Scientist: The target is an XRE family transcriptional regulator from Comamonadaceae: MSTASLIEEAAKKAGSLRKLGLMLEIPAGNLTQMKQGKRHCNARTRARLAEIAGQDPTRAILEAFSEDLDDQDEIQKGAKQMLQAMLDAFPNRS

The starting binder is a nanobody, numbered sequentially along its chain: QVQLQESGGGLVQPGGSLRLSCIASGRTSGIDIFGWFRQVPGKERTFVSGILTITGSTYYVNSVKGRFTISRDRAKNTVYLQMNSLKPEDTAVYYCAAISFDGGAFYWGQGTQVTVSS

The predicted pose of the binder on its target:
Amino acid sequence: MSTASLIEEAAKKAGSLRKLGLMLEIPAGNLTQMKQGKRHCNARTRARLAEIAGQDPTRAILEAFSEDLDDQDEIQKGAKQMLQAMLDAFPNRS
Amino acid sequence: QVQLQESGGGLVQPGGSLRLSCIASGRTSGIDIFGWFRQVPGKERTFVSGILTITGSTYYVNSVKGRFTISRDRAKNTVYLQMNSLKPEDTAVYYCAAISFDGGAFYWGQGTQVTVSS
């Protein structure tokens, strides 16, 4: 699930983006920038968003890490392999 | 930065057990994942097991499920890999790894040799 979709679902559950921001102690403008791809949404924030949205926070964290990696970088290639193995071990509930 | 030091490798007979330790030092509070990889000569490092620091959830490659257990002692900044029912195909250099995604940092230990042989 994309960062934008996750924030949208969490805001729906919280009642509004403003209420979500209060719950997370994050300015609503920063959440808007995260939805737009203009601000990084770190893994801890993504896990909190997933919990509010009623989704698995561990899967959300792994997906966030995978989105941030460049598979042309040799060090990041190893990290991507680890993340893919972890996602493959994760229960599939599509 | 983060330094990782493995220990606990050695020579063991098939069916035996070993426990690997990885002591983490430095700025460990930002680490998102601790993991174990292994490398057989002539091949790339491959994932064995990992633990996500935020949730404590653990992950294993299929070939070690039910035999290996990763765990973490937060007070000692130590990650363990309990290896039971060892097979000759488990022979490799085992590396501890730590990942911080906010810093884009990937840390490795020096490795510890595990040899499973009659």

What is the site like?

Colleague: It is mostly helical, with hydrophobic target residues such as L62, F65, M82 and M86, bordered by loops carrying D56 and F90. The starting nanobody has no reliable pose on it. All structures and binding effects here are computed, not measured.

Scientist: The first candidate is F106G in CDR3, with no known contacts to go on. What does it do to affinity?

Colleague: Nothing meaningful; predicted affinity holds steady. The pose remains uncertain, so this says little about the ring's role.

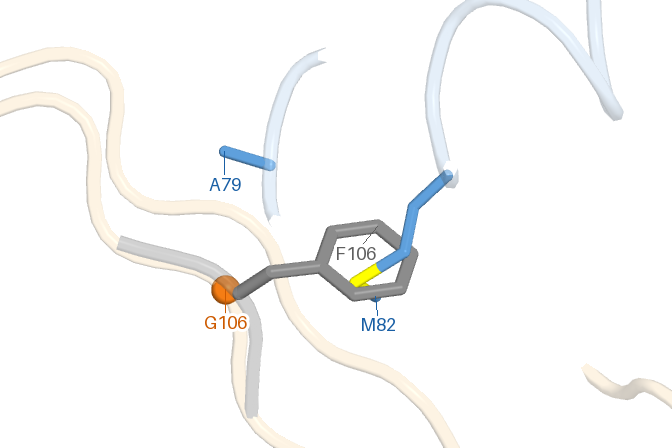
F106G near target A79 and M82, with the old binder laid onto the new pose, the old side chain gray, the new residue orange and target residues blue. These views use one predicted model apiece and draw its polar contacts as dashes; some don't hold up in repeat predictions, and the text doesn't count them.

Scientist: Explain briefly how I33V in CDR1 with D102E in CDR3 changes binding.

Colleague: The pair leaves predicted binding as is. Both mutations are conservative, and no clear pose emerges.

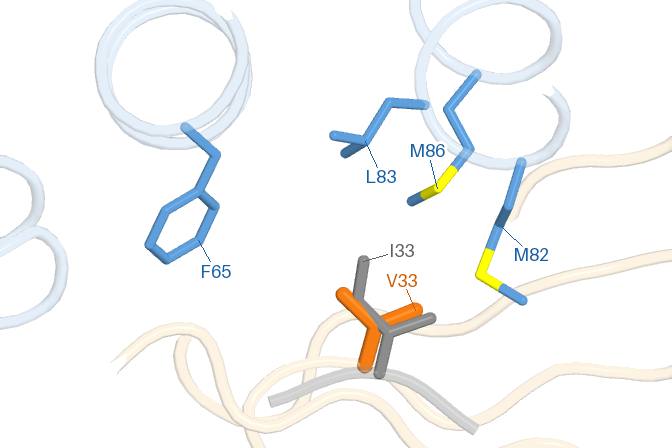
I33V near target F65, M82, L83 and M86.

Scientist: Good or bad for binding: I54A in CDR2 with I99L in CDR3?

Colleague: Neither, by prediction. L99 rests against target F65, M82 and L83, while A54 makes no lasting contact. Neither mutation is kept.

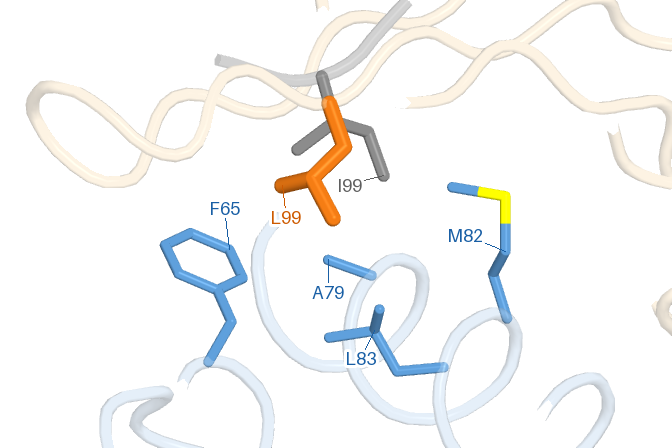
I99L near target F65, A79, M82 and L83.

Scientist: I'm deciding whether to order I33R with T55S and D102E. Does it bind better or worse than the start?

Colleague: Worse; predicted binding drops. Without a trustworthy pose, contacts cannot explain why.

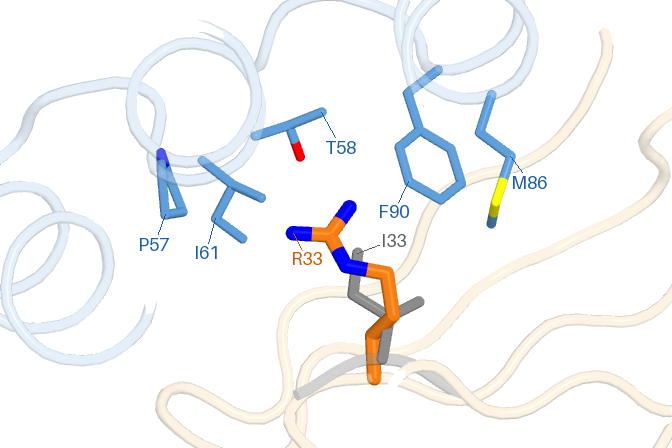
I33R near target P57, T58, I61, M86 and F90, with the old binder laid onto the new pose.

Scientist: Say what Y59S in CDR2 with F101Y in CDR3 does to the interaction.

Colleague: It tightens the modelled interaction, and this becomes the parent sequence. A pose emerges, with S59 against target F90 and Y101 against target H40, F65 and D68. The tyrosine's hydrogen bond to D68 may help, as may less bulk at binder position 59, but the effects cannot be separated.

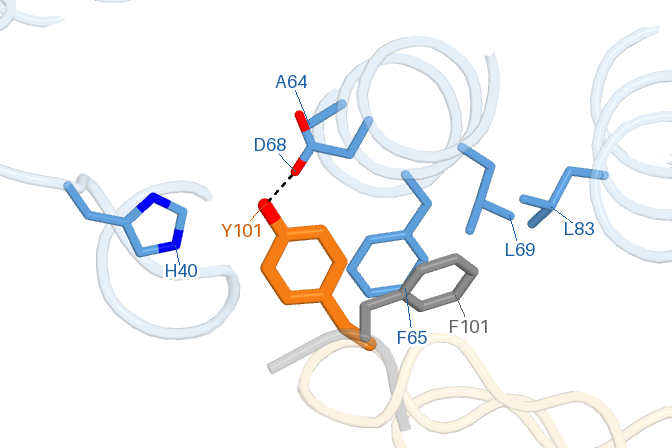
F101Y near target H40, F65 and D68.

Scientist: Next, both positions change again, along with I33, which touches target L62, F65 and M86. What do I33V, S59F and Y101V do to affinity?

Colleague: They raise predicted affinity, and all three carry forward. V33 meets target F65 and M86, F59 spans target T58, L62, M86 and F90, and V101 touches target F65 and L69. Binder L52 and I54 also gain contact with F65. Better hydrophobic packing plausibly outweighs the lost hydrogen bond.

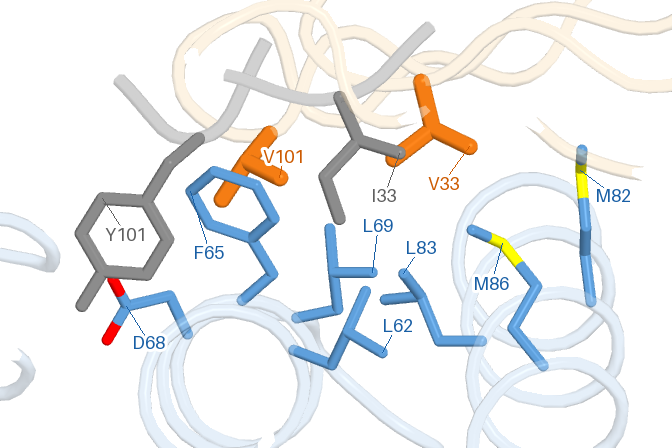
Y101V and I33V near target L62, F65, L69 and M86.

Scientist: Binder S57 grazes target T58, and I99 sits against target A79, M82 and L83. How do S57F, F59Y and I99R change binding?

Colleague: They erode predicted binding severely, and the pose becomes unreliable. Putting arginine's charge into a hydrophobic patch is a likely cause, though either new aromatic side chain could contribute.

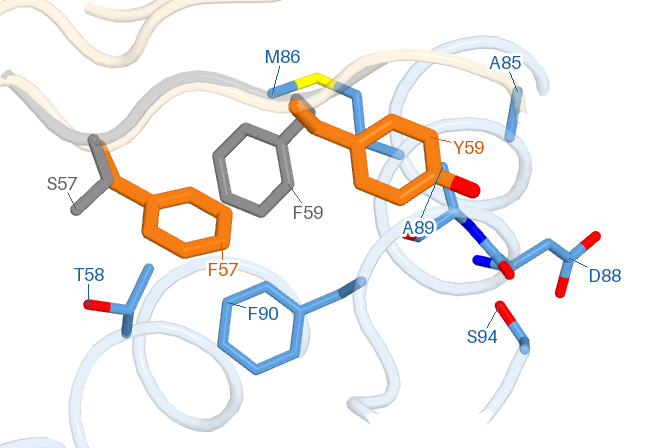
F59Y and S57F near target T58, M86, A89 and F90, with the variant laid onto the earlier design's pose.

Scientist: Back in the parent sequence, F59 covers target M86 and F90, and V101 meets target F65 and L69. Good or bad: F59P with V101L?

Colleague: Very bad, the prediction says, again with no dependable pose. Proline removes both the aromatic surface and a backbone hydrogen-bond donor, possibly distorting the strand. The leucine's share is unknown.

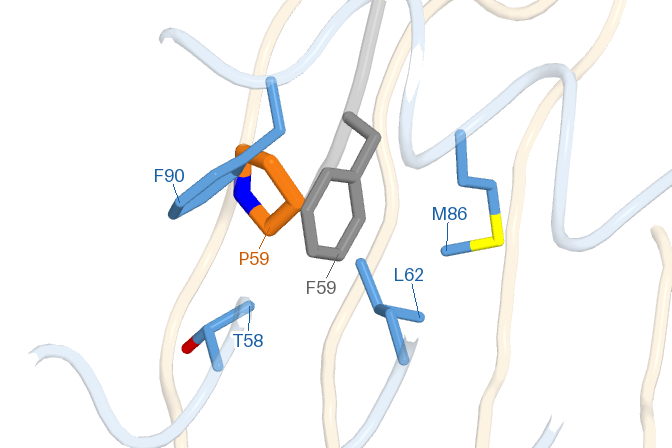
F59P near target T58, L62, M86 and F90.

Scientist: Suppose I order T55D with F59Y, changing that same ring and a threonine that only brushes target I61. Better or worse?

Colleague: Worse; expected binding drops. D55 hardly reaches target T58, Y59 keeps only target F90, and binder I54 loses target F65. The added hydroxyl may fit poorly where the phenylalanine lies, though the new charge could also cost something.

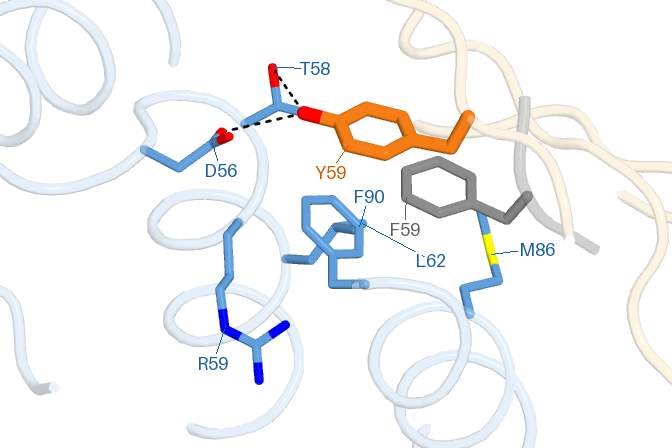
F59Y near target T58, L62, M86 and F90.

Scientist: Say what F59R alone does to the interaction, giving up the ring against target T58, L62, M86 and F90.

Colleague: It greatly tightens the predicted interaction and joins the parent sequence. Binder R59 forms a salt bridge with target D56, hydrogen-bonds to the backbone of target M86 and A89, and lies along those two residues, F90 and P91. Binder Y60 gains a backbone-to-backbone hydrogen bond with target F90. Arginine probably suits this edge because its long stem packs while its tip reaches polar partners, despite the like charge of the target's own R59 nearby.

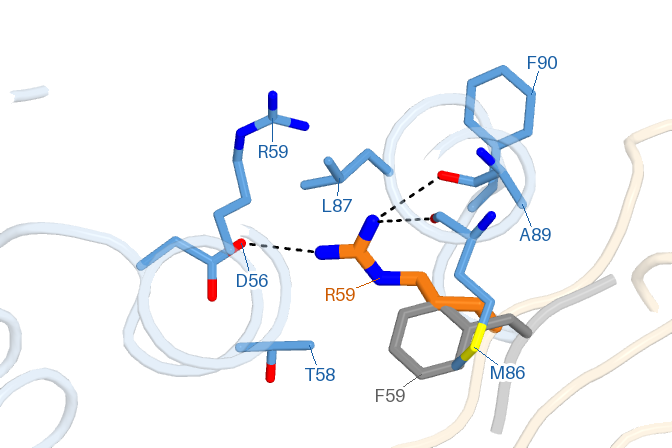
Binder F59R near target D56, R59, M86, A89 and F90.

Scientist: Binder T53 has no stable contact, R59 holds that network, and V101 touches target F65 and L69. What do T53D, R59Y and V101F do to affinity?

Colleague: They lower predicted affinity sharply. Y59 hydrogen-bonds to target D56 and T58 but cannot form a salt bridge, and D53 stays unengaged. F101 reaches target A43, I61, L62 and F65, while the pose shifts and binder D32 and V33 lose F65. Both the missing arginine and crowding by the new phenylalanine may matter.

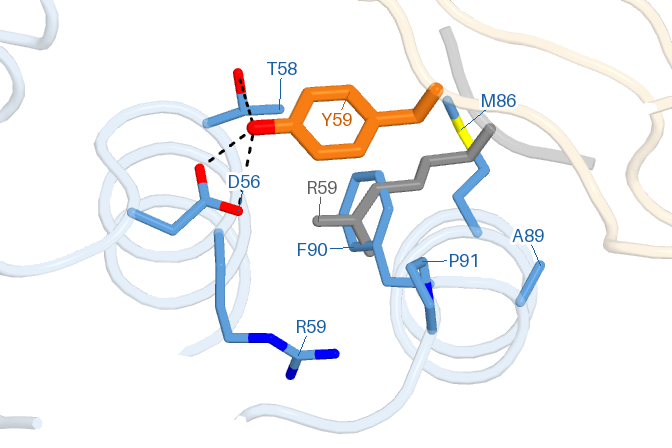
Binder R59Y near target D56, T58 and F90.

Scientist: Explain how I99T with V101L changes binding. The isoleucine touches target A79, M82 and L83, and the valine target F65 and L69.

Colleague: The pair erodes computed binding badly. T99 loses target L83, while L101 trades target L69 for L83. Binder D32 and V33 again lose target F65. Threonine may be too small and polar here, and leucine too bulky.

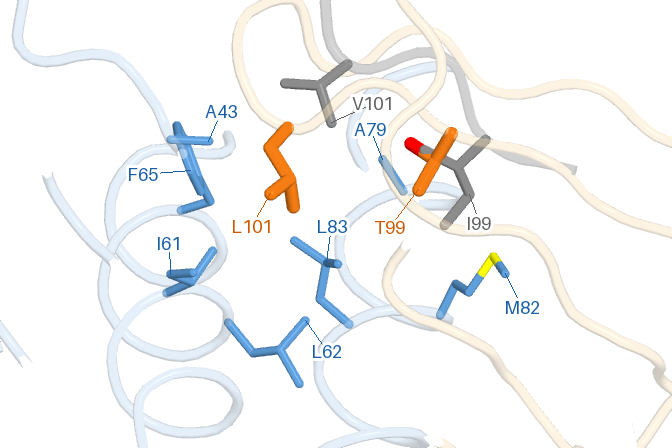
V101L and I99T near target F65, A79, M82 and L83.

Scientist: Binder L52 lies against target I61 and F65, while D102 has no consistent contact. Good or bad: L52I with D102S?

Colleague: Good, by prediction, and both are kept. I52 adds target L62, and binder V101 gains target D68. Isoleucine's branching may fit the helix better. S102 makes no lasting contact either, but removing a negative charge could still help.

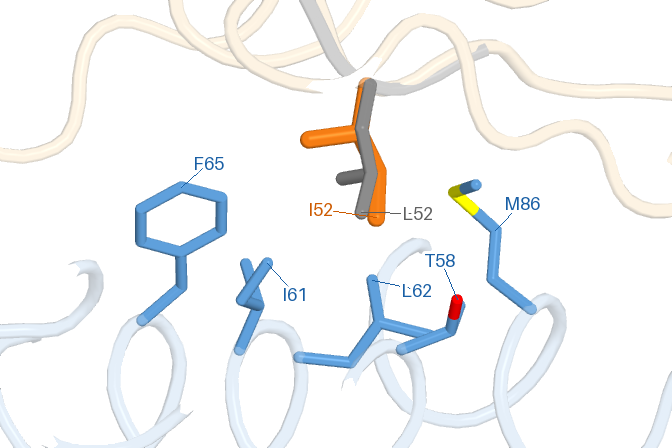
L52I near target I61, L62 and F65.

Scientist: I'm considering ordering I51M with R59H. Binder I51 just skims target M86, and the arginine pairs with target D56. Better or worse than the parent sequence?

Colleague: Far worse; predicted binding drops steeply. M51 remains marginal. H59 touches target M86 and F90, but the salt bridge is gone, as is binder Y60's backbone bond. Histidine, shorter and mostly neutral, probably cannot stand in for arginine, though methionine's effect is not isolated.

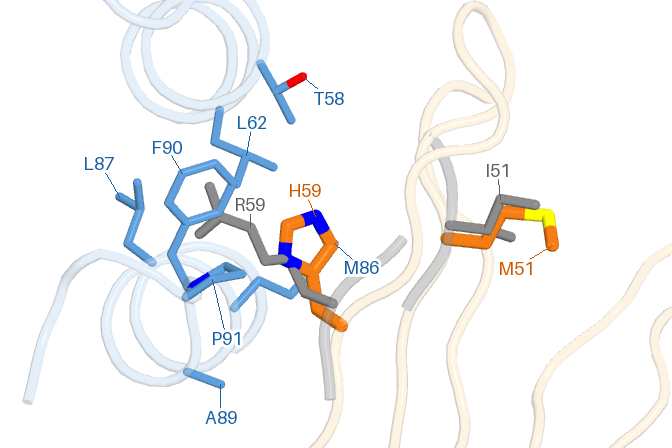
Binder R59H and I51M near target M86, A89, F90 and P91.

Scientist: Binder G50 scarcely meets target M86, and I99 still covers target A79, M82 and L83. Say what G50V with I99L does to the interaction.

Colleague: It loosens the modelled interaction greatly. V50 presses on target M86 and F90, and L99 touches target F65 and L83. The pose shifts, with binder R59 losing its packing against M86. Valine may take up room the target needs. I99L appears in an earlier neutral candidate, but that one has no settled interface to lose.

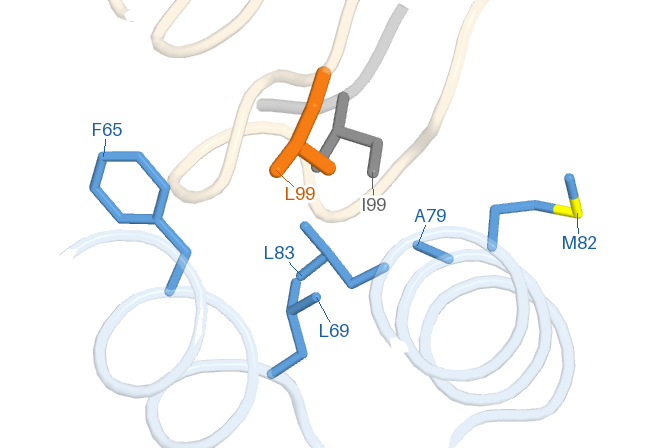
I99L near target F65, A79, M82 and L83.

Scientist: Binder F106 now rests on target G78, A79 and M82. What does F106I do to affinity?

Colleague: It lowers predicted affinity. I106 touches the same residues, but binder F47 loses target M82 and V101 loses target D68. A flat ring may cover this stretch of helix better. That would matter only once the binder is seated, consistent with the neutral F106G earlier.

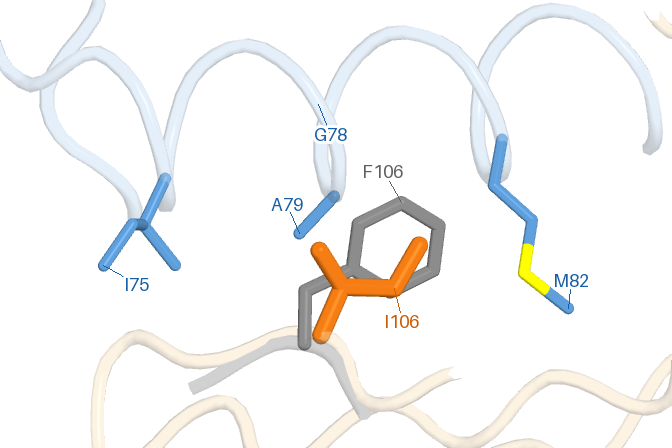
F106I near target I75, G78, A79 and M82.

Scientist: Which candidate is best overall?

Colleague: The one carrying I33V, L52I, Y59R, F101V and D102S relative to the start. It has a confident modelled interface and is predicted to bind far better: QVQLQESGGGLVQPGGSLRLSCIASGRTSGIDVFGWFRQVPGKERTFVSGIITITGSTRYVNSVKGRFTISRDRAKNTVYLQMNSLKPEDTAVYYCAAISVSGGAFYWGQGTQVTVSS

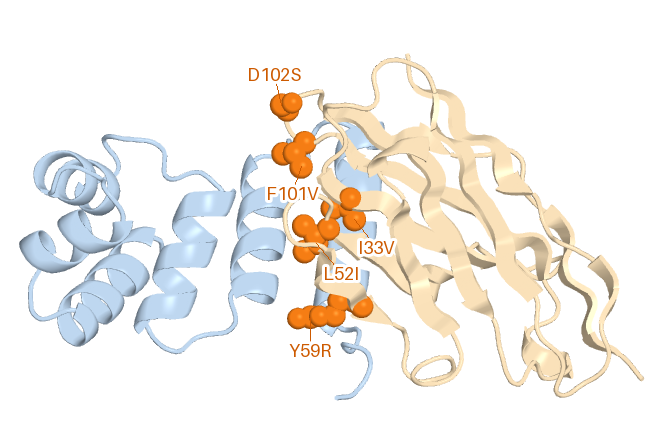
The final complex, with the target pale blue, the binder pale orange and side chains that differ from the start as orange spheres.

Scientist: So what does this target want from a binder?

Colleague: The predictions favor compact, branched hydrophobic side chains on its helices: binder V33, I52 and V101 around target F65, and I99 against target A79, M82 and L83. Those preferences come from combined mutations, so each is tentative. Single mutations support phenylalanine at binder position 106 and, most strongly, arginine at 59, reaching target D56 and the M86 backbone. The framework contributes too, with F37 and F47 against target M82 and Y60 bonded to the backbone of target F90.

They disfavor candidates that replace that arginine, put charged or polar residues at binder position 99, or add bulk at 50 or 101.